Biochemist: The starting design is this nanobody: EVQLVESGGGLVQAGGSLRLSCVASGITIENDQMAWYRQPPGNERDWVATIVGGLTKYADSVKGRFTVSRDNAKNTLYLQMNSLEPEDTATYYCWDATNDIWGQGTLVTVSS
Its target is an SseB family protein from a Gammaproteobacteria bacterium: MSTENSIDLNELLNQAHQGELEVDAFMSQFLQTQIFMPVTDPKDSDDSAPIGFQKSDKAVPLTLDTGEGFQVMILFSDPQQSKAFLQGFPEYTGGFIAEVPWMLERLGEGMGFSLNPNNENGIDFDPETVRQLLTLHQKQSQQS

Computed backbone of the complex, before any changes:
Amino acid sequence: MSTENSIDLNELLNQAHQGELEVDAFMSQFLQTQIFMPVTDPKDSDDSAPIGFQKSDKAVPLTLDTGEGFQVMILFSDPQQSKAFLQGFPEYTGGFIAEVPWMLERLGEGMGFSLNPNNENGIDFDPETVRQLLTLHQKQSQQS
Amino acid sequence: EVQLVESGGGLVQAGGSLRLSCVASGITIENDQMAWYRQPPGNERDWVATIVGGLTKYADSVKGRFTVSRDNAKNTLYLQMNSLEPEDTATYYCWDATNDIWGQGTLVTVSS
Repeated sequence: MSTENSIDLNELLNQAHQGELEVDAFMSQFLQTQIFMPVTDPKDSDDSAPIGFQKSDKAVPLTLDTGEGFQVMILFSDPQQSKAFLQGFPEYTGGFIAEVPWMLERLGEGMGFSLNPNNENGIDFDPETVRQLLTLHQKQSQQS
Repeated sequence: EVQLVESGGGLVQAGGSLRLSCVASGITIENDQMAWYRQPPGNERDWVATIVGGLTKYADSVKGRFTVSRDNAKNTLYLQMNSLEPEDTATYYCWDATNDIWGQGTLVTVSS
């Protein structure tokens, strides 16, 4: 039994890895999914209100260097996928679910992202692919 | 027995370079999250750098001067330290974050 009202990101990733999905179809569907974003508090914040697990544009996302001249934001298809990875980043105790377009607007210039890093179903997105996603999102928004 | 053993520490003049090695035995580190920490004399242990897969992250104080890498064939993690400053003086520790295993440390002393 399939559901018509939601896209399972883990299933979408599995289809992409098996070569069962055209790139354009993957991108279009991915834009309609949500991701888990690990975060930490800003370093110089005196606020008594920790970011925790609520979506916030004050949160500091986990970013890593690729060795190819750009950084990637670290994202997961769900919080369970993140647990093993985040053992090595103990300051990143917070996190939240966000829509993919919301996440894309938070990427810095020239950044990519890595979804489910160090996992069989992981996919890396370089800055060019991010730009393609943003262009596609803008077209979809104009047609509504 | 699972061990991480650091080497390559020593006395070096400011502006110099050192390469630290961390050799793993009893485990394979190829897919592990590995990190370098350092403990300056009389201070707490500070994070230096992390590597996971082909991705890296560095503390602001060492970015541009230090490079973490690994050689999977030798089951060894490296820390290349360039442009060393007296503030880099510390005992350097290798950590396998995936298995939660620490090395015993290697002392680096940077003199003026």
How does the nanobody sit on it?

Structural biologist: The structures and outcomes are all predictions, with no measured affinities behind them. Numbering runs sequentially along each chain. The nanobody's CDR2 lies along target residues L62 to T66 and also reaches the target's F85 and F89. CDR1 hydrogen-bonds to target F85, G88 and N118, CDR3 rests on target G88, and framework D60 forms a salt bridge with target K43.

Biochemist: The first trial combines K57D and Y58K in CDR2. The lysine lies against target L62 and L64 and hydrogen-bonds to the T63 backbone, while the tyrosine grazes target D65. Might this variant bind more poorly?

Structural biologist: Yes, much poorer binding is expected, and no reliable complex emerges. Aspartate probably cannot replace lysine's reach or hydrogen bond, though either substitution could be responsible.

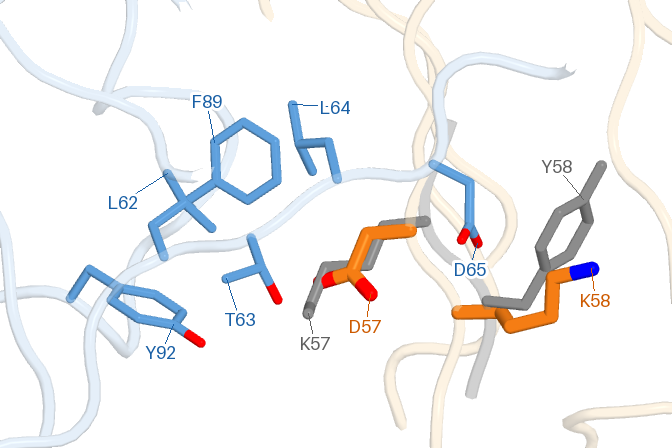
K57D and Y58K near target L62, T63, L64 and D65, with old side chains gray, new ones orange and target residues blue. Dashes in these pictures mark polar contacts in a single prediction; some don't hold up in repeat predictions, and the text doesn't count them.

Biochemist: Is it true that K57R, replacing that same lysine beside target L62 and L64, would leave binding unaffected?

Structural biologist: No, predicted binding drops. Arginine keeps both leucine contacts and adds a salt bridge to target E91 and a hydrogen bond to Y92. However, it loses the bond to the target's T63 backbone, which may matter more.

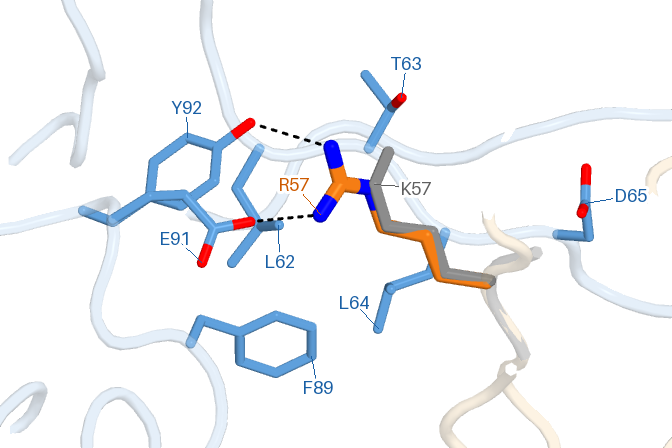
K57R with target L62, T63, L64, E91 and Y92.

Biochemist: In CDR3, A97 brushes target Q87 and G88, and T98 just reaches Q87. Would A97V with T98A bind better or worse than the starting design?

Structural biologist: Better, by prediction, so this becomes the working design. Valine settles against target Q87 and G88, while alanine makes no lasting contact. The larger valine may cover that helical surface more fully, but the trial doesn't separate the two substitutions.

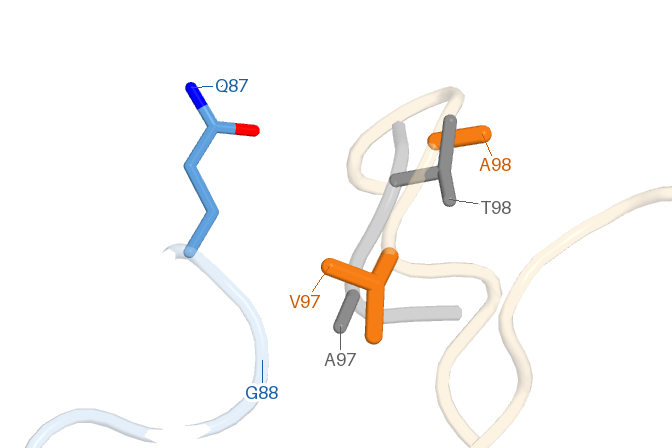
A97V and T98A beside target Q87 and G88.

Biochemist: Binder K57 now touches target F89 as well as L62, T63 and L64. What would you expect K57I to do to binding?

Structural biologist: Probably weaken it greatly. The nanobody no longer finds a convincing position. Isoleucine is hydrophobic, as those leucines are, but presumably misses lysine's length and hydrogen-bonding tip.

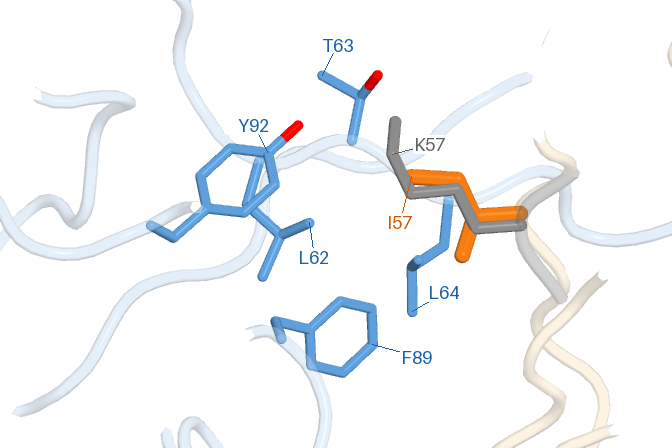
K57I among target L62, T63, L64 and F89.

Biochemist: Q33 in CDR1 hydrogen-bonds to the backbone of target F85 and G88. Is Q33R an upgrade?

Structural biologist: No, a large predicted downgrade, with no dependable placement. A longer, charged side chain may be hard to accommodate beside the target's phenylalanines.

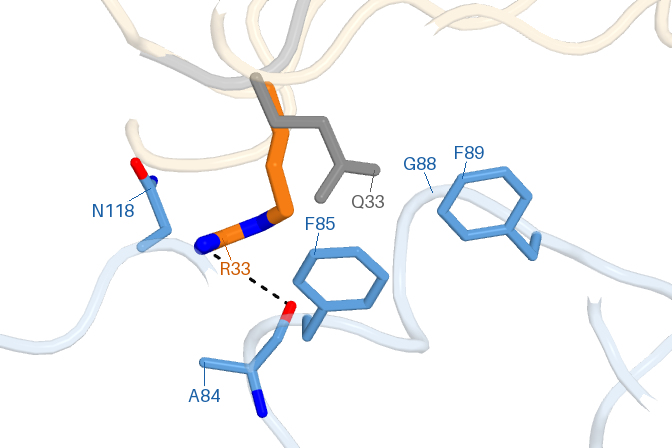
Q33R near target F85, G88 and F89.

Biochemist: L55 in CDR2 nestles against target L64, T66 and V72. Might L55V be expected to bind more poorly?

Structural biologist: Yes, far poorer binding is expected, and the arrangement becomes uncertain. Valine is shorter and branches next to the backbone, so it may fail to reach into this largely hydrophobic patch.

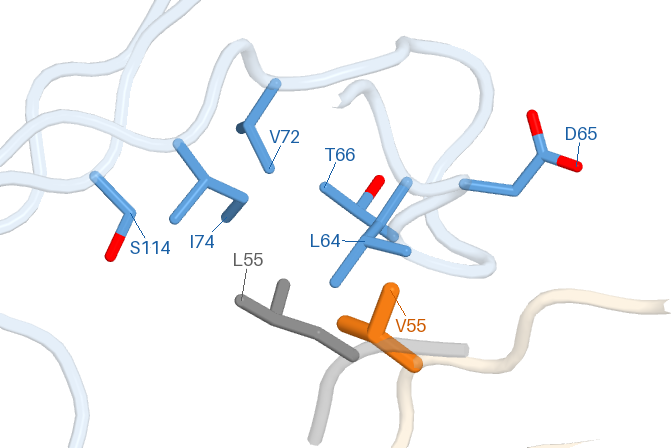
L55V facing target L64, T66 and V72.

Biochemist: T50 in CDR2 leans on target F89. Would T50D leave binding unaffected?

Structural biologist: No, computed binding falls sharply. Aspartate still touches F89, while binder Q33 gains packing against target F85 and loses its bond to G88. The likely cost is removing water from a negative charge beside a nonpolar ring.

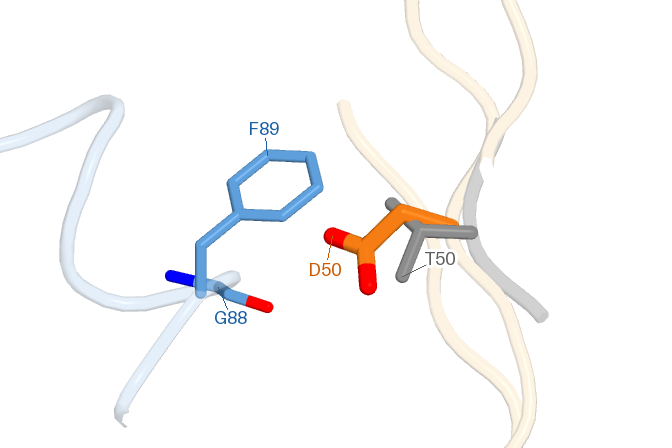
T50D beside target G88 and F89.

Biochemist: T56 in CDR2 shares a backbone-to-backbone hydrogen bond with target D65. Would T56I bind better or worse than the working design?

Structural biologist: Neither; the prediction is about the same, so threonine stays. The bond survives, plausibly because it needs no particular side chain. Elsewhere, binder W47, T50 and K57 pick up target P90, G88 and Y92 respectively, while binder N31 loses its bond to target N118.

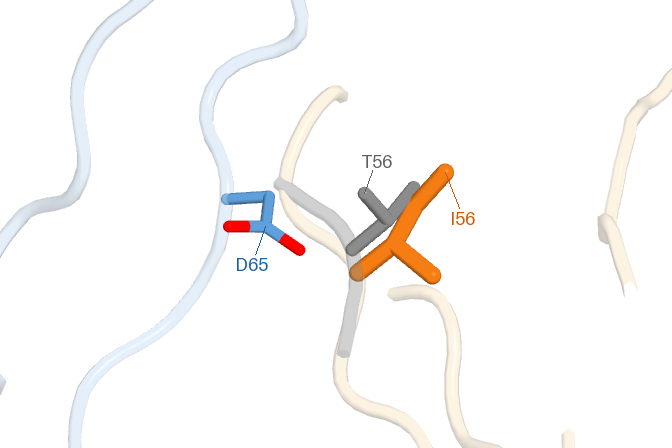
T56I opposite target D65.

Biochemist: Back to the leucine against target L64, T66 and V72. What should L55I do to binding, if anything?

Structural biologist: Probably weaken it severely, with no well-defined complex. Isoleucine matches leucine in size, which points to shape. Like valine, it branches at the first side-chain carbon, and that may fit badly against these target strands.

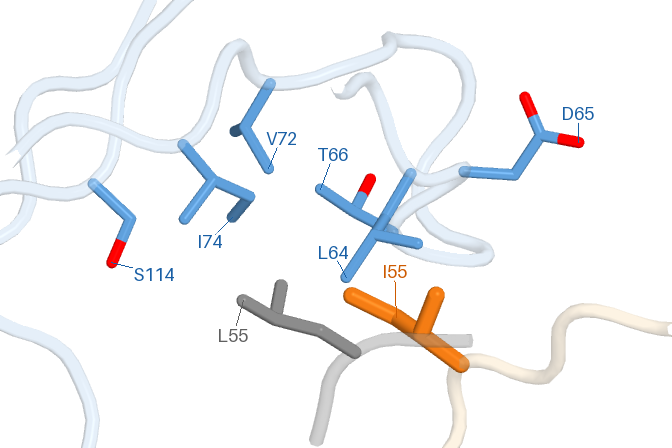
L55I with target L64, T66, V72 and I74.

Biochemist: V52 in CDR2 contacts target F85 and N118, and binder K57 still meets target L62, T63, L64 and F89. Is V52M with K57Y an upgrade?

Structural biologist: No, a steep downgrade in the predictions, leaving no trustworthy contacts to inspect. The other trials at position 57 make losing lysine a plausible cause, but the effect of V52M alone is unknown.

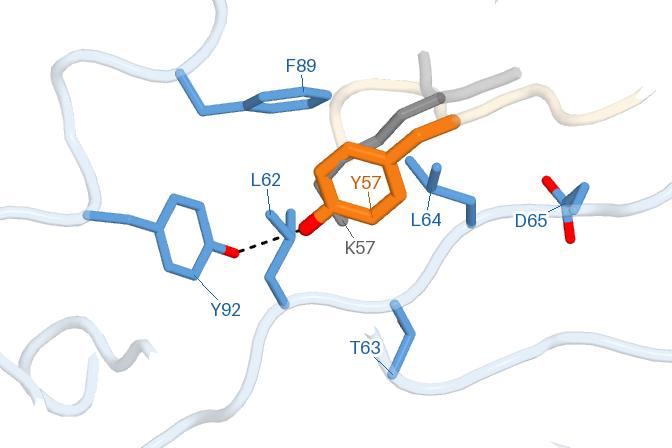
K57Y near target L62, T63, L64 and F89.

Biochemist: Q33W replaces the glutamine bonded to the backbone of target F85 and G88. Might it bind more poorly?

Structural biologist: Yes, much weaker binding is expected, without a settled binding mode. Tryptophan could suit aromatic neighbours chemically, but its rigid rings may need more room than this site offers, as may arginine.

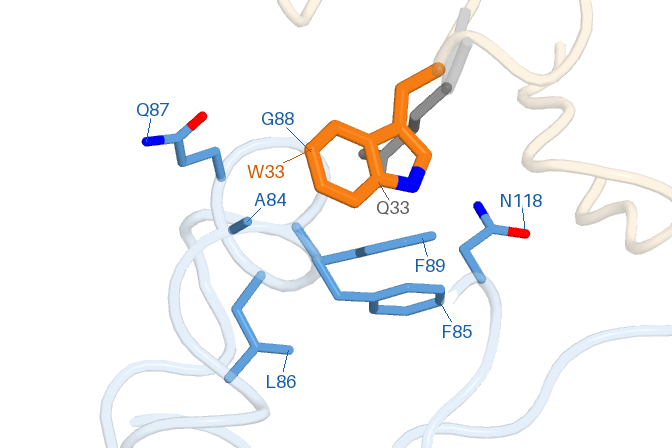
Q33W beside target F85, G88 and F89.

Biochemist: Is it true that L55M, again replacing the leucine on target L64, T66 and V72, would leave binding unchanged?

Structural biologist: No, predicted binding rises, and L55M joins the working design. Methionine keeps target L64 and trades T66 and V72 for I74. Its flexible, unbranched chain seems to reach where the branched ones cannot. Framework W47 also gains target P90, although binder N31 and V52 let go of target N118, and binder Q33 loses its bond to G88.

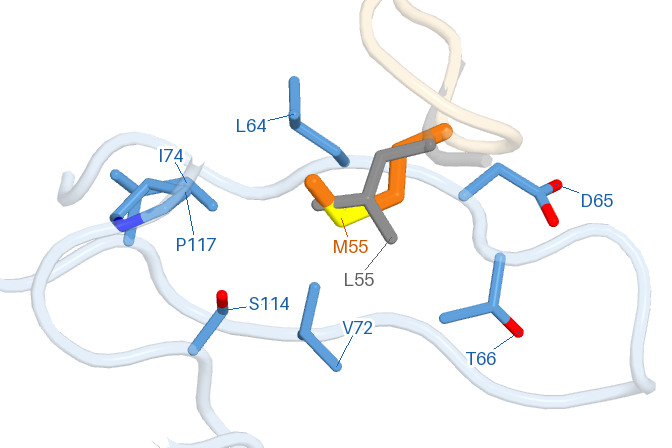
L55M with target L64, T66, V72 and I74.

Biochemist: V97 in CDR3 covers target Q87 and G88. Would V97N bind better or worse than the working design?

Structural biologist: Worse, as modelled, so valine stays. Asparagine hydrogen-bonds to the backbone of target A84, and binder W95 gains contact with target G88. Apparently these don't repay the loss of valine's nonpolar packing.

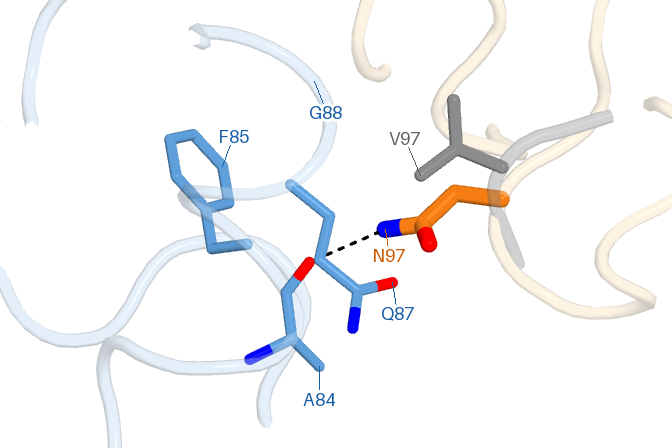
V97N near target A84, Q87 and G88.

Biochemist: Binder Q33 now rests against target F85 and bonds to its backbone. What would you expect from Q33M?

Structural biologist: Probably stronger binding, and the substitution is carried forward. Methionine gives up the hydrogen bond but lies against both target F85 and F89. It likely suits their rings by being nonpolar and pliable, without arginine's charge or tryptophan's bulk.

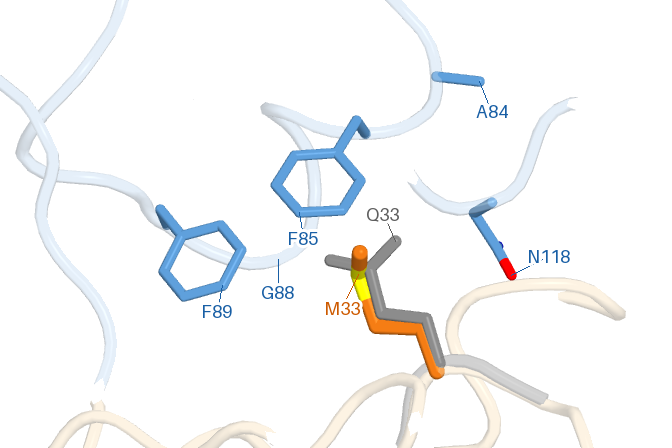
Q33M beside target F85 and F89.

Biochemist: Binder T50 now touches target G88 and F89 and hydrogen-bonds to the G88 backbone. Is T50I an upgrade?

Structural biologist: No, a major downgrade is predicted. Isoleucine keeps both packing contacts but lacks the hydroxyl for that bond. Binder M55 gains target T66 and V72, and binder W95 gains G88, yet the framework loses its hold on target P90 and K43. Taken with T50D, this suggests the site prefers a small, neutral, polar residue.

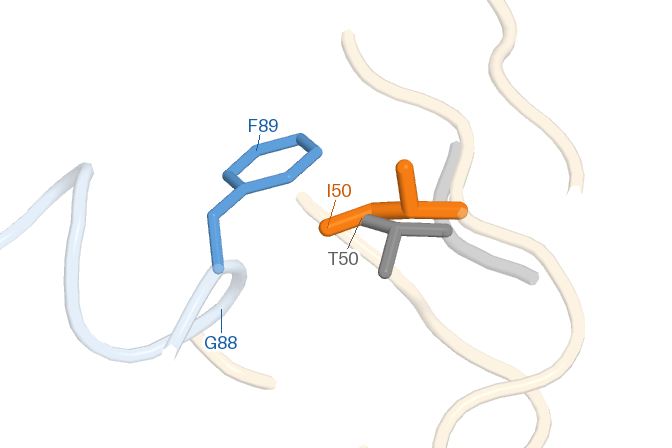
T50I against target G88 and F89.

Biochemist: Which design comes out best overall?

Structural biologist: The one carrying Q33M, L55M, A97V and T98A. It has a confidently modelled interface and is predicted to bind far better than the start.
Its sequence is: EVQLVESGGGLVQAGGSLRLSCVASGITIENDMMAWYRQPPGNERDWVATIVGGMTKYADSVKGRFTVSRDNAKNTLYLQMNSLEPEDTATYYCWDVANDIWGQGTLVTVSS

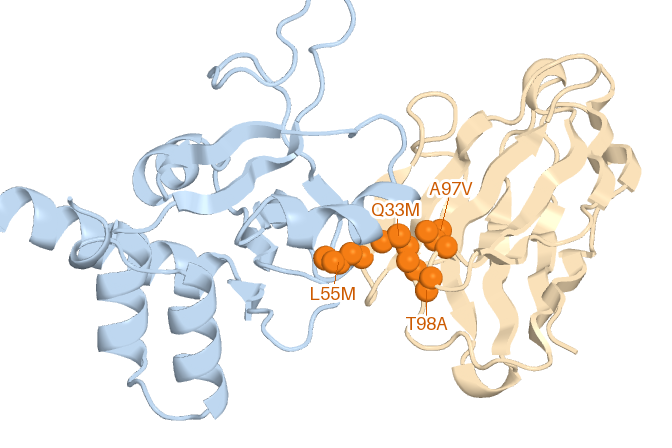
The whole final complex, with the target pale blue, the binder pale orange and side chains that differ from the start as orange spheres.

Biochemist: So what does this target want from a binder?

Structural biologist: The predictions favor flexible, nonpolar side chains at two patches: binder M33 against target F85 and F89, and binder M55 against target L64 and I74. Around them, binder V97 covers target Q87 and G88, and binder V52 meets target F85 and N118. In the framework, W47 rests on target P90 and D60 pairs with target K43.

They also favor keeping hydrogen bonds to the target's backbone, from threonine at 50 to G88, lysine at 57 to T63, and the main chain at 56 to D65. Position 56 tolerates isoleucine, whereas every variant lacking K57 fares worse. On this evidence, avoid arginine or tryptophan at 33, aspartate or isoleucine at 50, branching next to the backbone at 55, and trading valine's packing for asparagine's hydrogen bond at 97.